The starting design was an 87-residue minibinder, modelled with two helices and a loop lying against its target, phosphoribosyl-AMP cyclohydrolase.

Target sequence: MAFDPATLRYDDRGLIPAIAQDHASGAVLMLAWMNAAAVAATLASGQVTYWSRSRQAFWVKGETSGHRQRLVEMRLDCDRDCLLLLVEQTGPACHTNRQSCFYTALRDGAEAEILAPLA

Starting binder sequence: GSRRNRRRLKALFSDRELRELAEPLLYLARAILRVSNPSAPELPEEAYGPGNVSVEEVFDAIAQLSEEDFELFMRYAESILRNYRRR

The two are predicted to dock like this:
């Protein structure tokens, strides 16, 4: 049965959160949002595209930096209102030049940076 | 060809729907085209802002799609339309 992106449960702004995970290492890389067209374009092309509400624009992950995300598999959660994107990440996923956007841990009552920018 | 692709899209979408959905439809068509032609130029993200995309740009893009790619385009275009009409 062919999947129809319209069956996903988008929020009131027509968006669904998408978590990107490195398919090989299992590292959680980032979270961003997609509208229905971004989901469709990602599935059709294999290149992850997100939607920016603040800019009202699509953005191809890594289009400028070359740090693109090739879709290996898209999974939906049990309530169909969140996506997991297993990706092949080229270079760092974060604009801070780090492997993941989740580079600050809350430990022992303080913030600790646990990922350094890549060389 | 191109005339048949245009006719098929117009058979599903009203004129108003085509104008309102031109941006996502153009993006979808170009995303598909880049799979078959990786050297095709990409538009900057800002080029897809509201009101920046005409229906004729959508028609031009779908004219470049192979028969197989056009069917893929139509499948997802219908999904975008269903989501739009639901709101």
């Amino acid at each position: 049965m062919a999947f129809d992106p319209a069956t996903l449960r988008y929020d009131d702004r027509g968006l669904i959160p998408a978590i990107a995970q490195d398919h090989a290492s299992g590292a959680v890389l980032m979270l961003a949002w997609m509208n229905a067209a971004a989901v469709a374009a990602t599935l059709a092309s294999g290149q992850v595209t997100y939607w920016s509400r603040s800019r009202q624009a699509f953005w191809v992950k890594g289009e400028t930096s070359g740090h693109r995300q090739r879709l290996v598999e898209m999974r939906l959660d049990c309530d169909r209102d969140c996506l997991l994107l297993l990706v092949e990440q080229t270079g760092p996923a974060c604009h801070t030049n780090r492997q993941s956007c989740f580079y600050t841990a809350l430990r022992d009552g303080a913030e600790a940076e646990i990922l350094a920018p890549l060389a | 060809g191109s005339r048949r692709n245009r006719r098929r899209l117009k058979a599903l979408f009203s004129d108003r729907e085509l104008r309102e959905l031109a941006e996502p439809l153009l993006y979808l068509a170009r995303a598909i085209l880049r799979v078959s032609n990786p050297s095709a130029p990409e538009l900057p993200e800002e080029a897809y802002g509201p009101g920046n995309v005409s229906v004729e740009e959508v028609f031009d893009a779908i004219a470049q799609l192979s028969e197989e790619d056009f069917e893929l385009f139509m499948r997802y275009a219908e999904s975008i339309l269903r989501n739009y009409r639901r709101r």

The binder's second helix ran along target Ala40, Ala41, Ala44 and Ser45 and reached Phe58 on a nearby strand. Its fourth helix covered the target around Pro5 and Ala36, while the loop met target Arg55, Gln56, Glu63 and Arg68. All structures and binding outcomes here were predicted by computer, not measured. Each trial mutated the best design so far, called the reference.

## Trial 1: E23S and R75K

Binder Glu23 rested on target Phe58, and binder Arg75 grazed target Ala2 and Phe3. With E23S and R75K, the design was expected to bind about as well, and the reference stood. Ser23 only brushed the ring and Lys75 had no steady partner, suggesting that neither original side chain was essential.

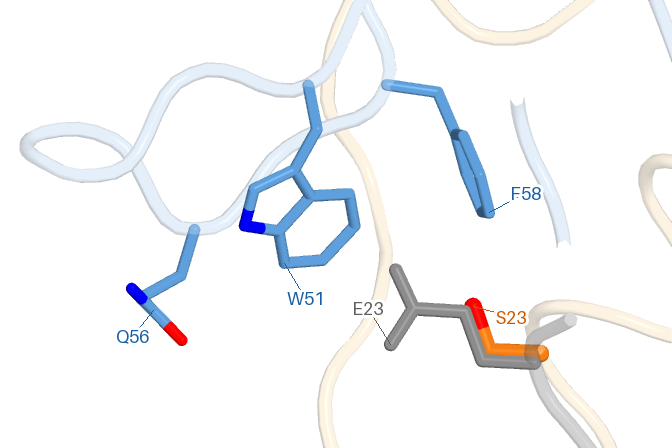
E23S near target Trp51, Gln56 and Phe58, with the old side chain gray, the new one orange and target residues blue. The close-ups each come from a single predicted structure, whose polar contacts are dashed; only those that persist from model to model count as bonds in the text.

## Trial 2: L72W and R82N

In the fourth helix, L72W enlarged a leucine that skimmed target Ala44, and R82N removed a salt bridge to target Asp4. A weaker binder was expected, and no reliable pose emerged. The bulky tryptophan may have fitted poorly, but the two effects could not be separated.

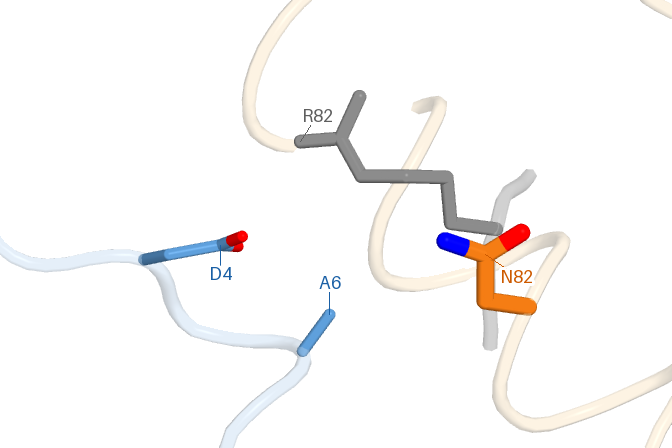
R82N beside target Asp4 and Ala6.

## Trial 3: L28W

L28W replaced the second-helix leucine that sat against target Ala40. The variant was expected to be a far weaker binder and could not be placed with confidence. An alanine-rich surface lets helices approach closely, which probably left no room for tryptophan.

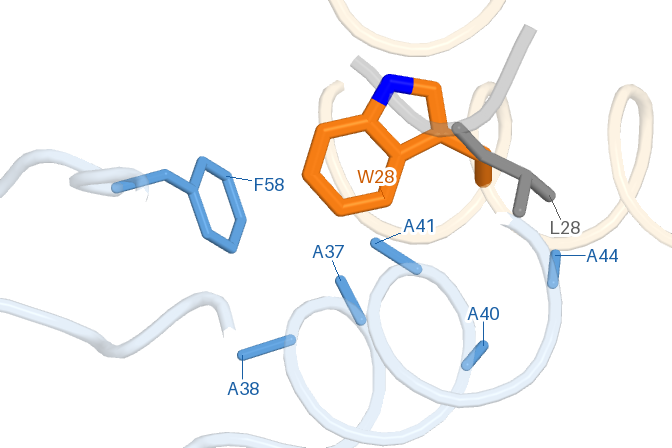
L28W among target Ala37, Ala40, Ala41 and Ala44.

## Trial 4: P24L

Binder Pro24, in the second helix, lightly touched target Ala37 and Phe58. P24L was expected to make a much weaker binder. There was no dependable pose to explain why, though leucine may have been too large for the gap.

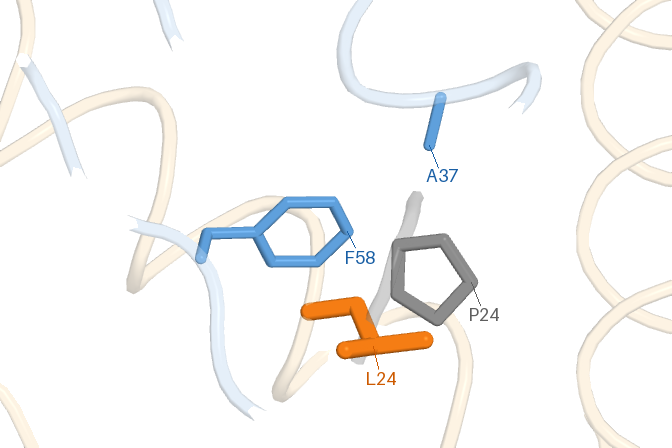
P24L next to target Ala37 and Phe58.

## Trial 5: Y27F and L28K

Y27F took the hydroxyl from a tyrosine lying against target Ala41, Thr49 and Phe58, while L28K replaced the leucine on target Ala40. The expectation was a far weaker binder, with no trustworthy pose. Burying lysine's charge against a nonpolar surface was a plausible cause, although neither mutation was tested alone.

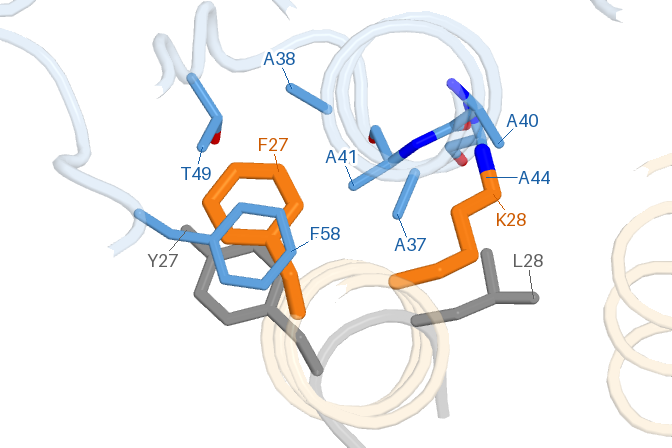
Y27F and L28K laid onto the earlier design's pose, near target Ala40, Ala41, Thr49 and Phe58.

## Trial 6: N83V

N83V changed a fourth-helix asparagine that leaned on target Ala36. This variant was expected to be a stronger binder and became the reference. Val83 reached target Ala6 and Tyr10 as well as Ala36, and binder Ile80 also gained contact with that last alanine. A compact hydrophobic side chain apparently suited this patch better than an amide, even though binder Ser79 lost a hydrogen bond.

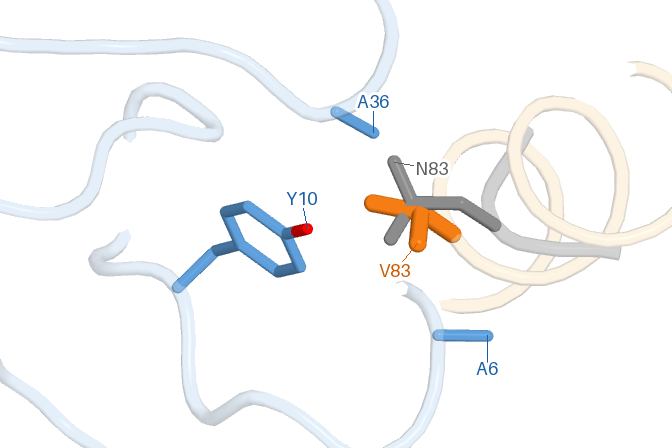
N83V among target Ala6, Tyr10 and Ala36.

## Trial 7: Y27F and I32Y

In the reference, binder Tyr27 now hydrogen-bonded to target Thr49, and binder Ile32 only grazed target Ala44. Together, Y27F and I32Y were expected to give a weaker binder. Phe27 lost the hydrogen bond but reached target Val60. Tyr32 settled on target Ala44 while binder Tyr76 lost contact with it, so the new ring may have displaced a useful neighbor.

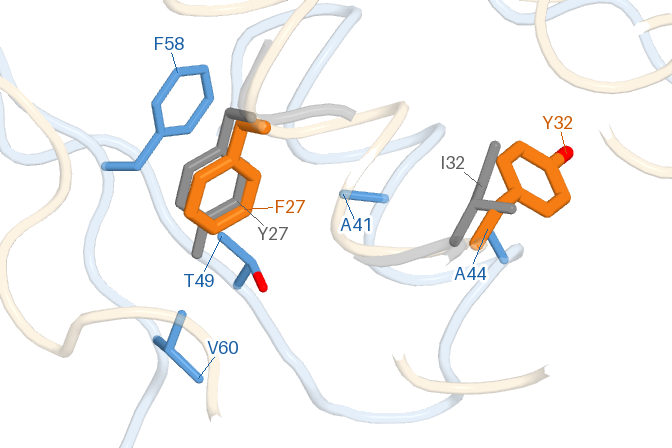
Y27F and I32Y with target Ala41, Ala44, Thr49, Phe58 and Val60.

## Trial 8: V35Y and R86M

V35Y enlarged the second-helix valine on target Ser45, and R86M replaced a fourth-helix arginine hydrogen-bonded to the backbone of target Ala6. The result was expected to be a weaker binder. Tyr35 found no new partner, and Met86 scarcely reached the alanine. The lost hydrogen bond, which methionine could not replace, may have contributed.

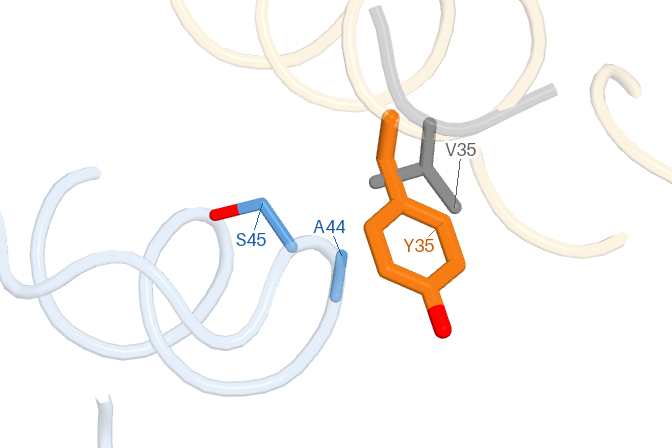
V35Y beside target Ala44 and Ser45.

## Trial 9: I32W and L72V

I32W and L72V altered two binder residues that each brushed target Ala44. Binding was expected to be weaker. Trp32 pressed against that alanine, whereas Val72 made no lasting contact. These contacts did not explain the decline, though an aromatic residue at position 32 had again accompanied one.

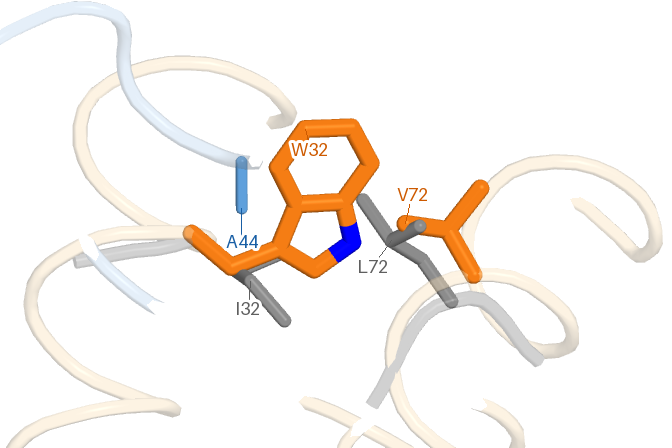
I32W and L72V around target Ala44.

## Trial 10: P24D and Y27V

Binder Pro24 and Tyr27 both lay on target Phe58, and the tyrosine also engaged target Ala41 and Thr49. With P24D and Y27V, the design was expected to be a far stronger binder, and both mutations were carried forward. Asp24 hydrogen-bonded to target Asn35 and fitted against Ala37 and Phe58, while Val27 kept only the Phe58 contact. The new polar bond, relief of crowding at position 27, or both could have been responsible.

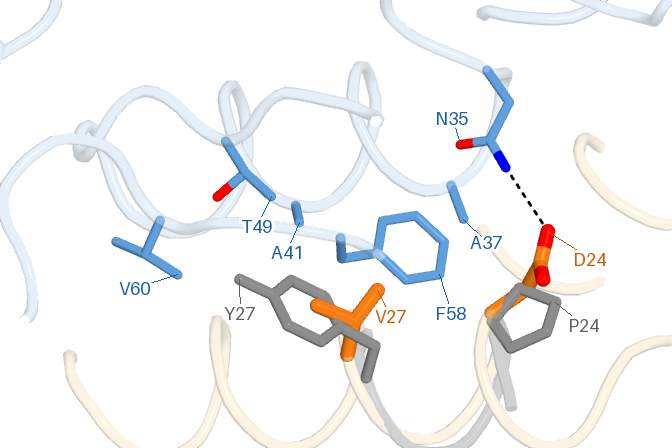
P24D and Y27V near target Asn35, Ala37, Ala41, Thr49 and Phe58.

## Trial 11: L28F

L28F put a ring in place of the leucine facing target Ala40. A weaker binder was expected, even though Phe28 touched target Ala44 as well as Ala40. As with tryptophan, a rigid ring probably fitted less well between the closely spaced helices.

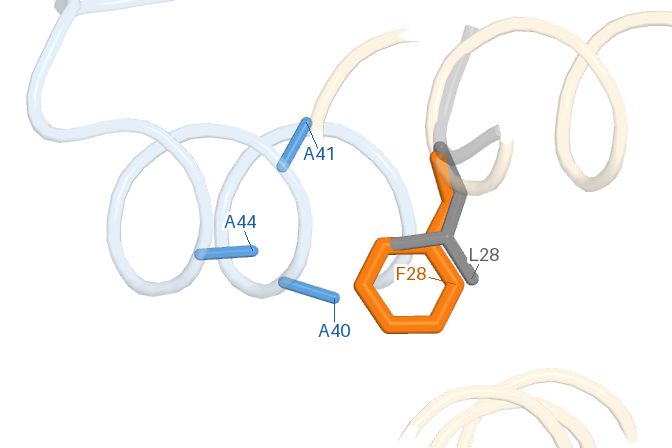
L28F against target Ala40, Ala41 and Ala44.

## Trial 12: D24N and A31Q

D24N neutralized the aspartate bonded to target Asn35, and A31Q lengthened the second-helix alanine that met target Ala41. This pair was expected to yield a far weaker binder, and its pose was uncertain. Asparagine can still form hydrogen bonds, so crowding by glutamine seemed the likelier cause, but the lost charge could also have mattered.

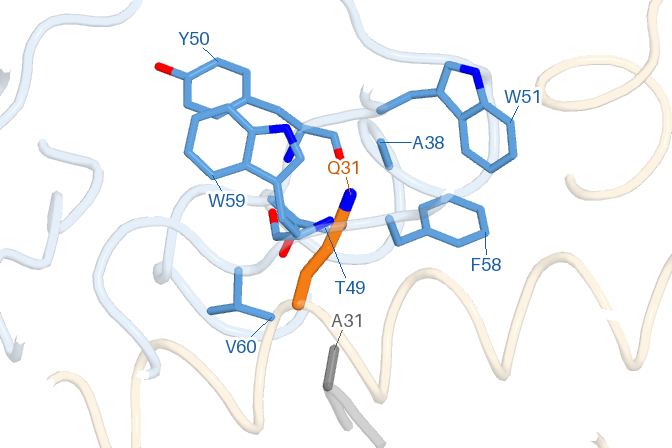
A31Q laid onto the earlier design's pose, with target Thr49, Trp51, Phe58 and Val60.

## Trial 13: E23T and G49K

E23T shortened the residue on target Phe58, and G49K replaced a loop glycine with no steady target contact. The variant was expected to be a much stronger binder and became the reference. Thr23 stayed on the ring, while Lys49 lay along target Ala57 and hydrogen-bonded to the backbone of target Arg55. Binder Tyr48 gained a backbone-to-backbone hydrogen bond with target Phe58, contact with Val60 and a hydrogen bond to Glu63. Replacing a flexible glycine may have settled the loop against the strand, though threonine's share remained unknown.

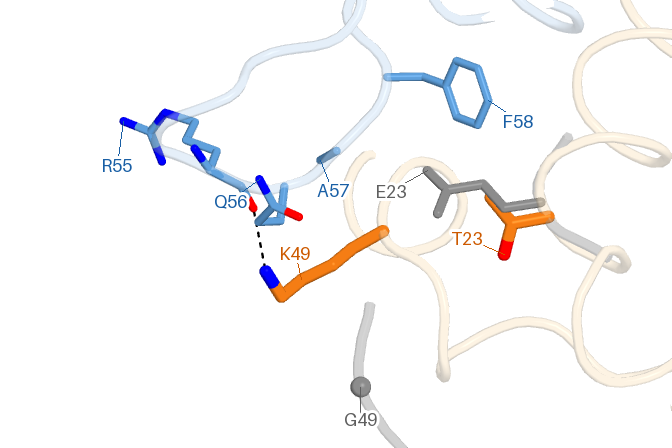
G49K and E23T near target Arg55, Gln56, Ala57 and Phe58, with the old binder laid onto the new pose.

## Trial 14: I80W and V83Y

Binder Ile80 covered target Ala36 and Ala37, and binder Val83 nestled among target Ala6, Tyr10 and Ala36. I80W with V83Y was expected to produce a far weaker binder. Trp80 lost contact with Ala37, Tyr83 lost contact with Ala36, and the binder's loop also loosened. The large rings probably kept the fourth helix from seating closely.

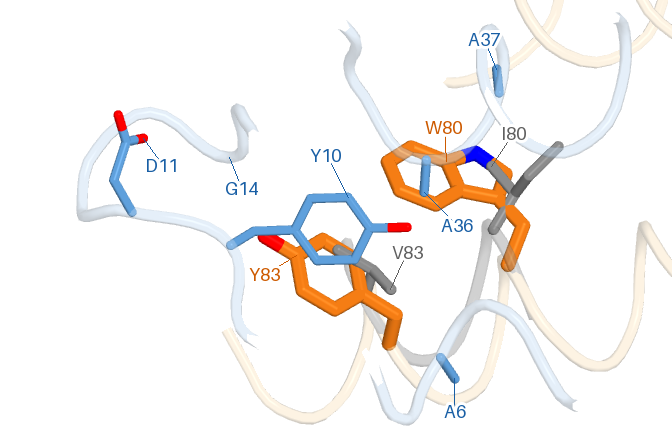
I80W and V83Y with target Ala6, Tyr10, Ala36 and Ala37.

## Trial 15: Y48F and V83A

Y48F removed the loop hydroxyl bonded to target Glu63, and V83A trimmed the valine touching target Ala6, Tyr10 and Ala36. The design was expected to be a weaker binder. Phe48 kept its backbone bond to target Phe58 but lost Val60 and Glu63, while Ala83 only skimmed the valine's partners. Either loss could have explained the result.

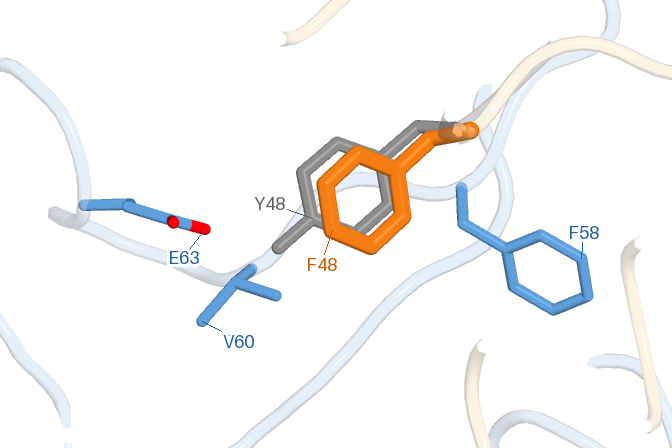
Y48F beside target Phe58, Val60 and Glu63.

## Trial 16: K49V

K49V replaced the loop lysine that touched target Ala57 and bonded to the Arg55 backbone. Expected binding was essentially unchanged, and the reference kept lysine. Val49 lacked the hydrogen bond and merely grazed target Gln56 and Ala57, suggesting that lysine's own contacts contributed little.

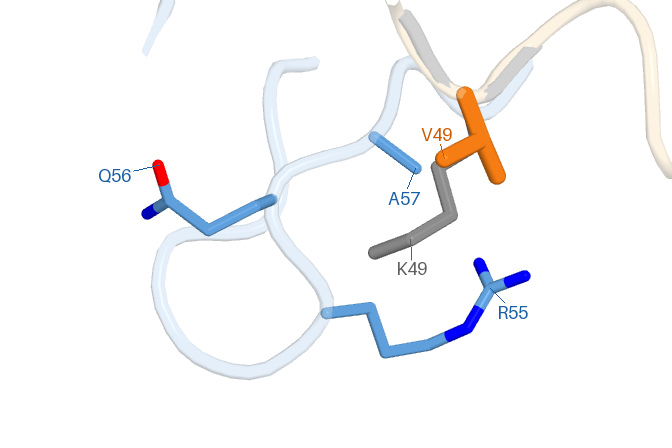
K49V near target Arg55, Gln56 and Ala57.

## Trial 17: P50T

P50T exchanged the loop proline that now rested on target Trp51. A weaker binder was the expected result. Thr50 formed a backbone-to-backbone hydrogen bond with target Gln56, but the tryptophan contact disappeared, as did the hydrogen bond from binder Lys49. Proline's rigidity and fit against the aromatic ring were probably worth more than the new bond.

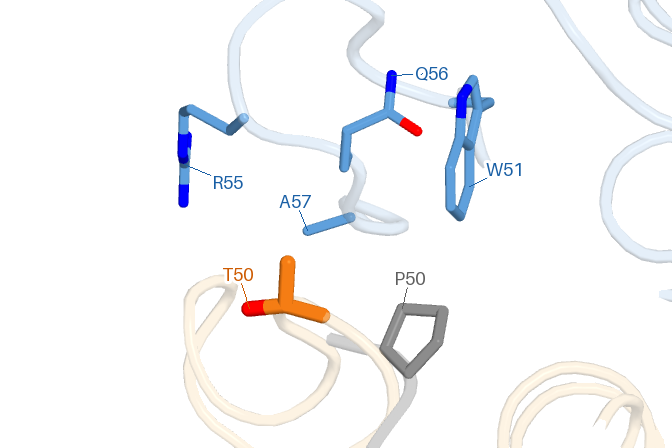
P50T with target Trp51, Arg55, Gln56 and Ala57.

## Trial 18: R82D

R82D reversed the charge of the arginine paired with target Asp4. The variant was expected to be neither a clearly stronger nor a clearly weaker binder, so the reference remained. Asp82 placed like charges close together, yet this was tolerated, perhaps because water screened them. That also pointed toward L72W as the liability in the second trial.

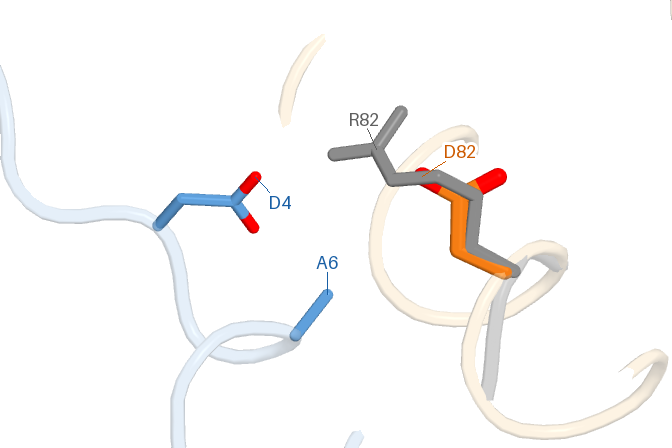
R82D beside target Asp4 and Ala6.

## The final design

The best design carried E23T, P24D, Y27V, G49K and N83V, and was expected to be a far stronger binder than the start.

Final binder sequence: GSRRNRRRLKALFSDRELRELATDLLVLARAILRVSNPSAPELPEEAYKPGNVSVEEVFDAIAQLSEEDFELFMRYAESILRVYRRR

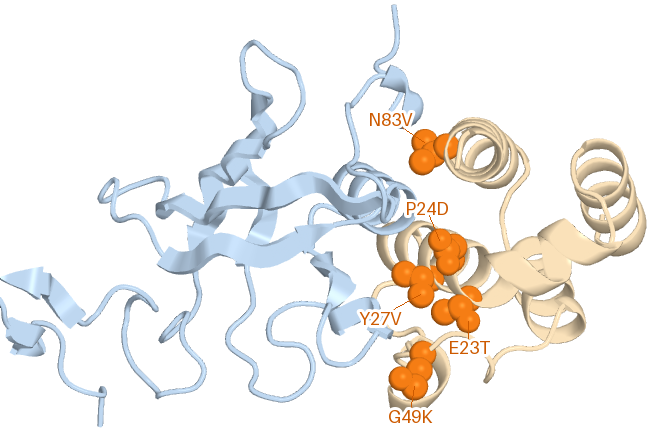
The final complex, with the target pale blue, the binder pale orange and side chains that differ from the start as orange spheres.

The predictions favored modest nonpolar side chains against the target's alanine-rich helix: binder Leu28, Ala31, Ile32, Ile80 and Val83. The evidence was clearest at positions 28 and 83, which were mutated alone. Around target Phe58, they favored compact residues in binder Thr23, Asp24 and Val27, although the aspartate's bond to target Asn35 did not persist in the final model. In the loop, they favored Tyr48 paired with the target strand and bonded to Glu63, and Pro50 against target Trp51. Binder position 49 accepted lysine or valine, and position 82 either charge.

The predictions argued against aromatic residues at binder position 28, leucine at 24 and threonine at 50. Less directly, paired mutations warned against lysine at 28, added bulk at 31, 32, 35, 72, 80 or 83, shrinking Val83, and giving up Arg86 or the hydroxyl of Tyr48.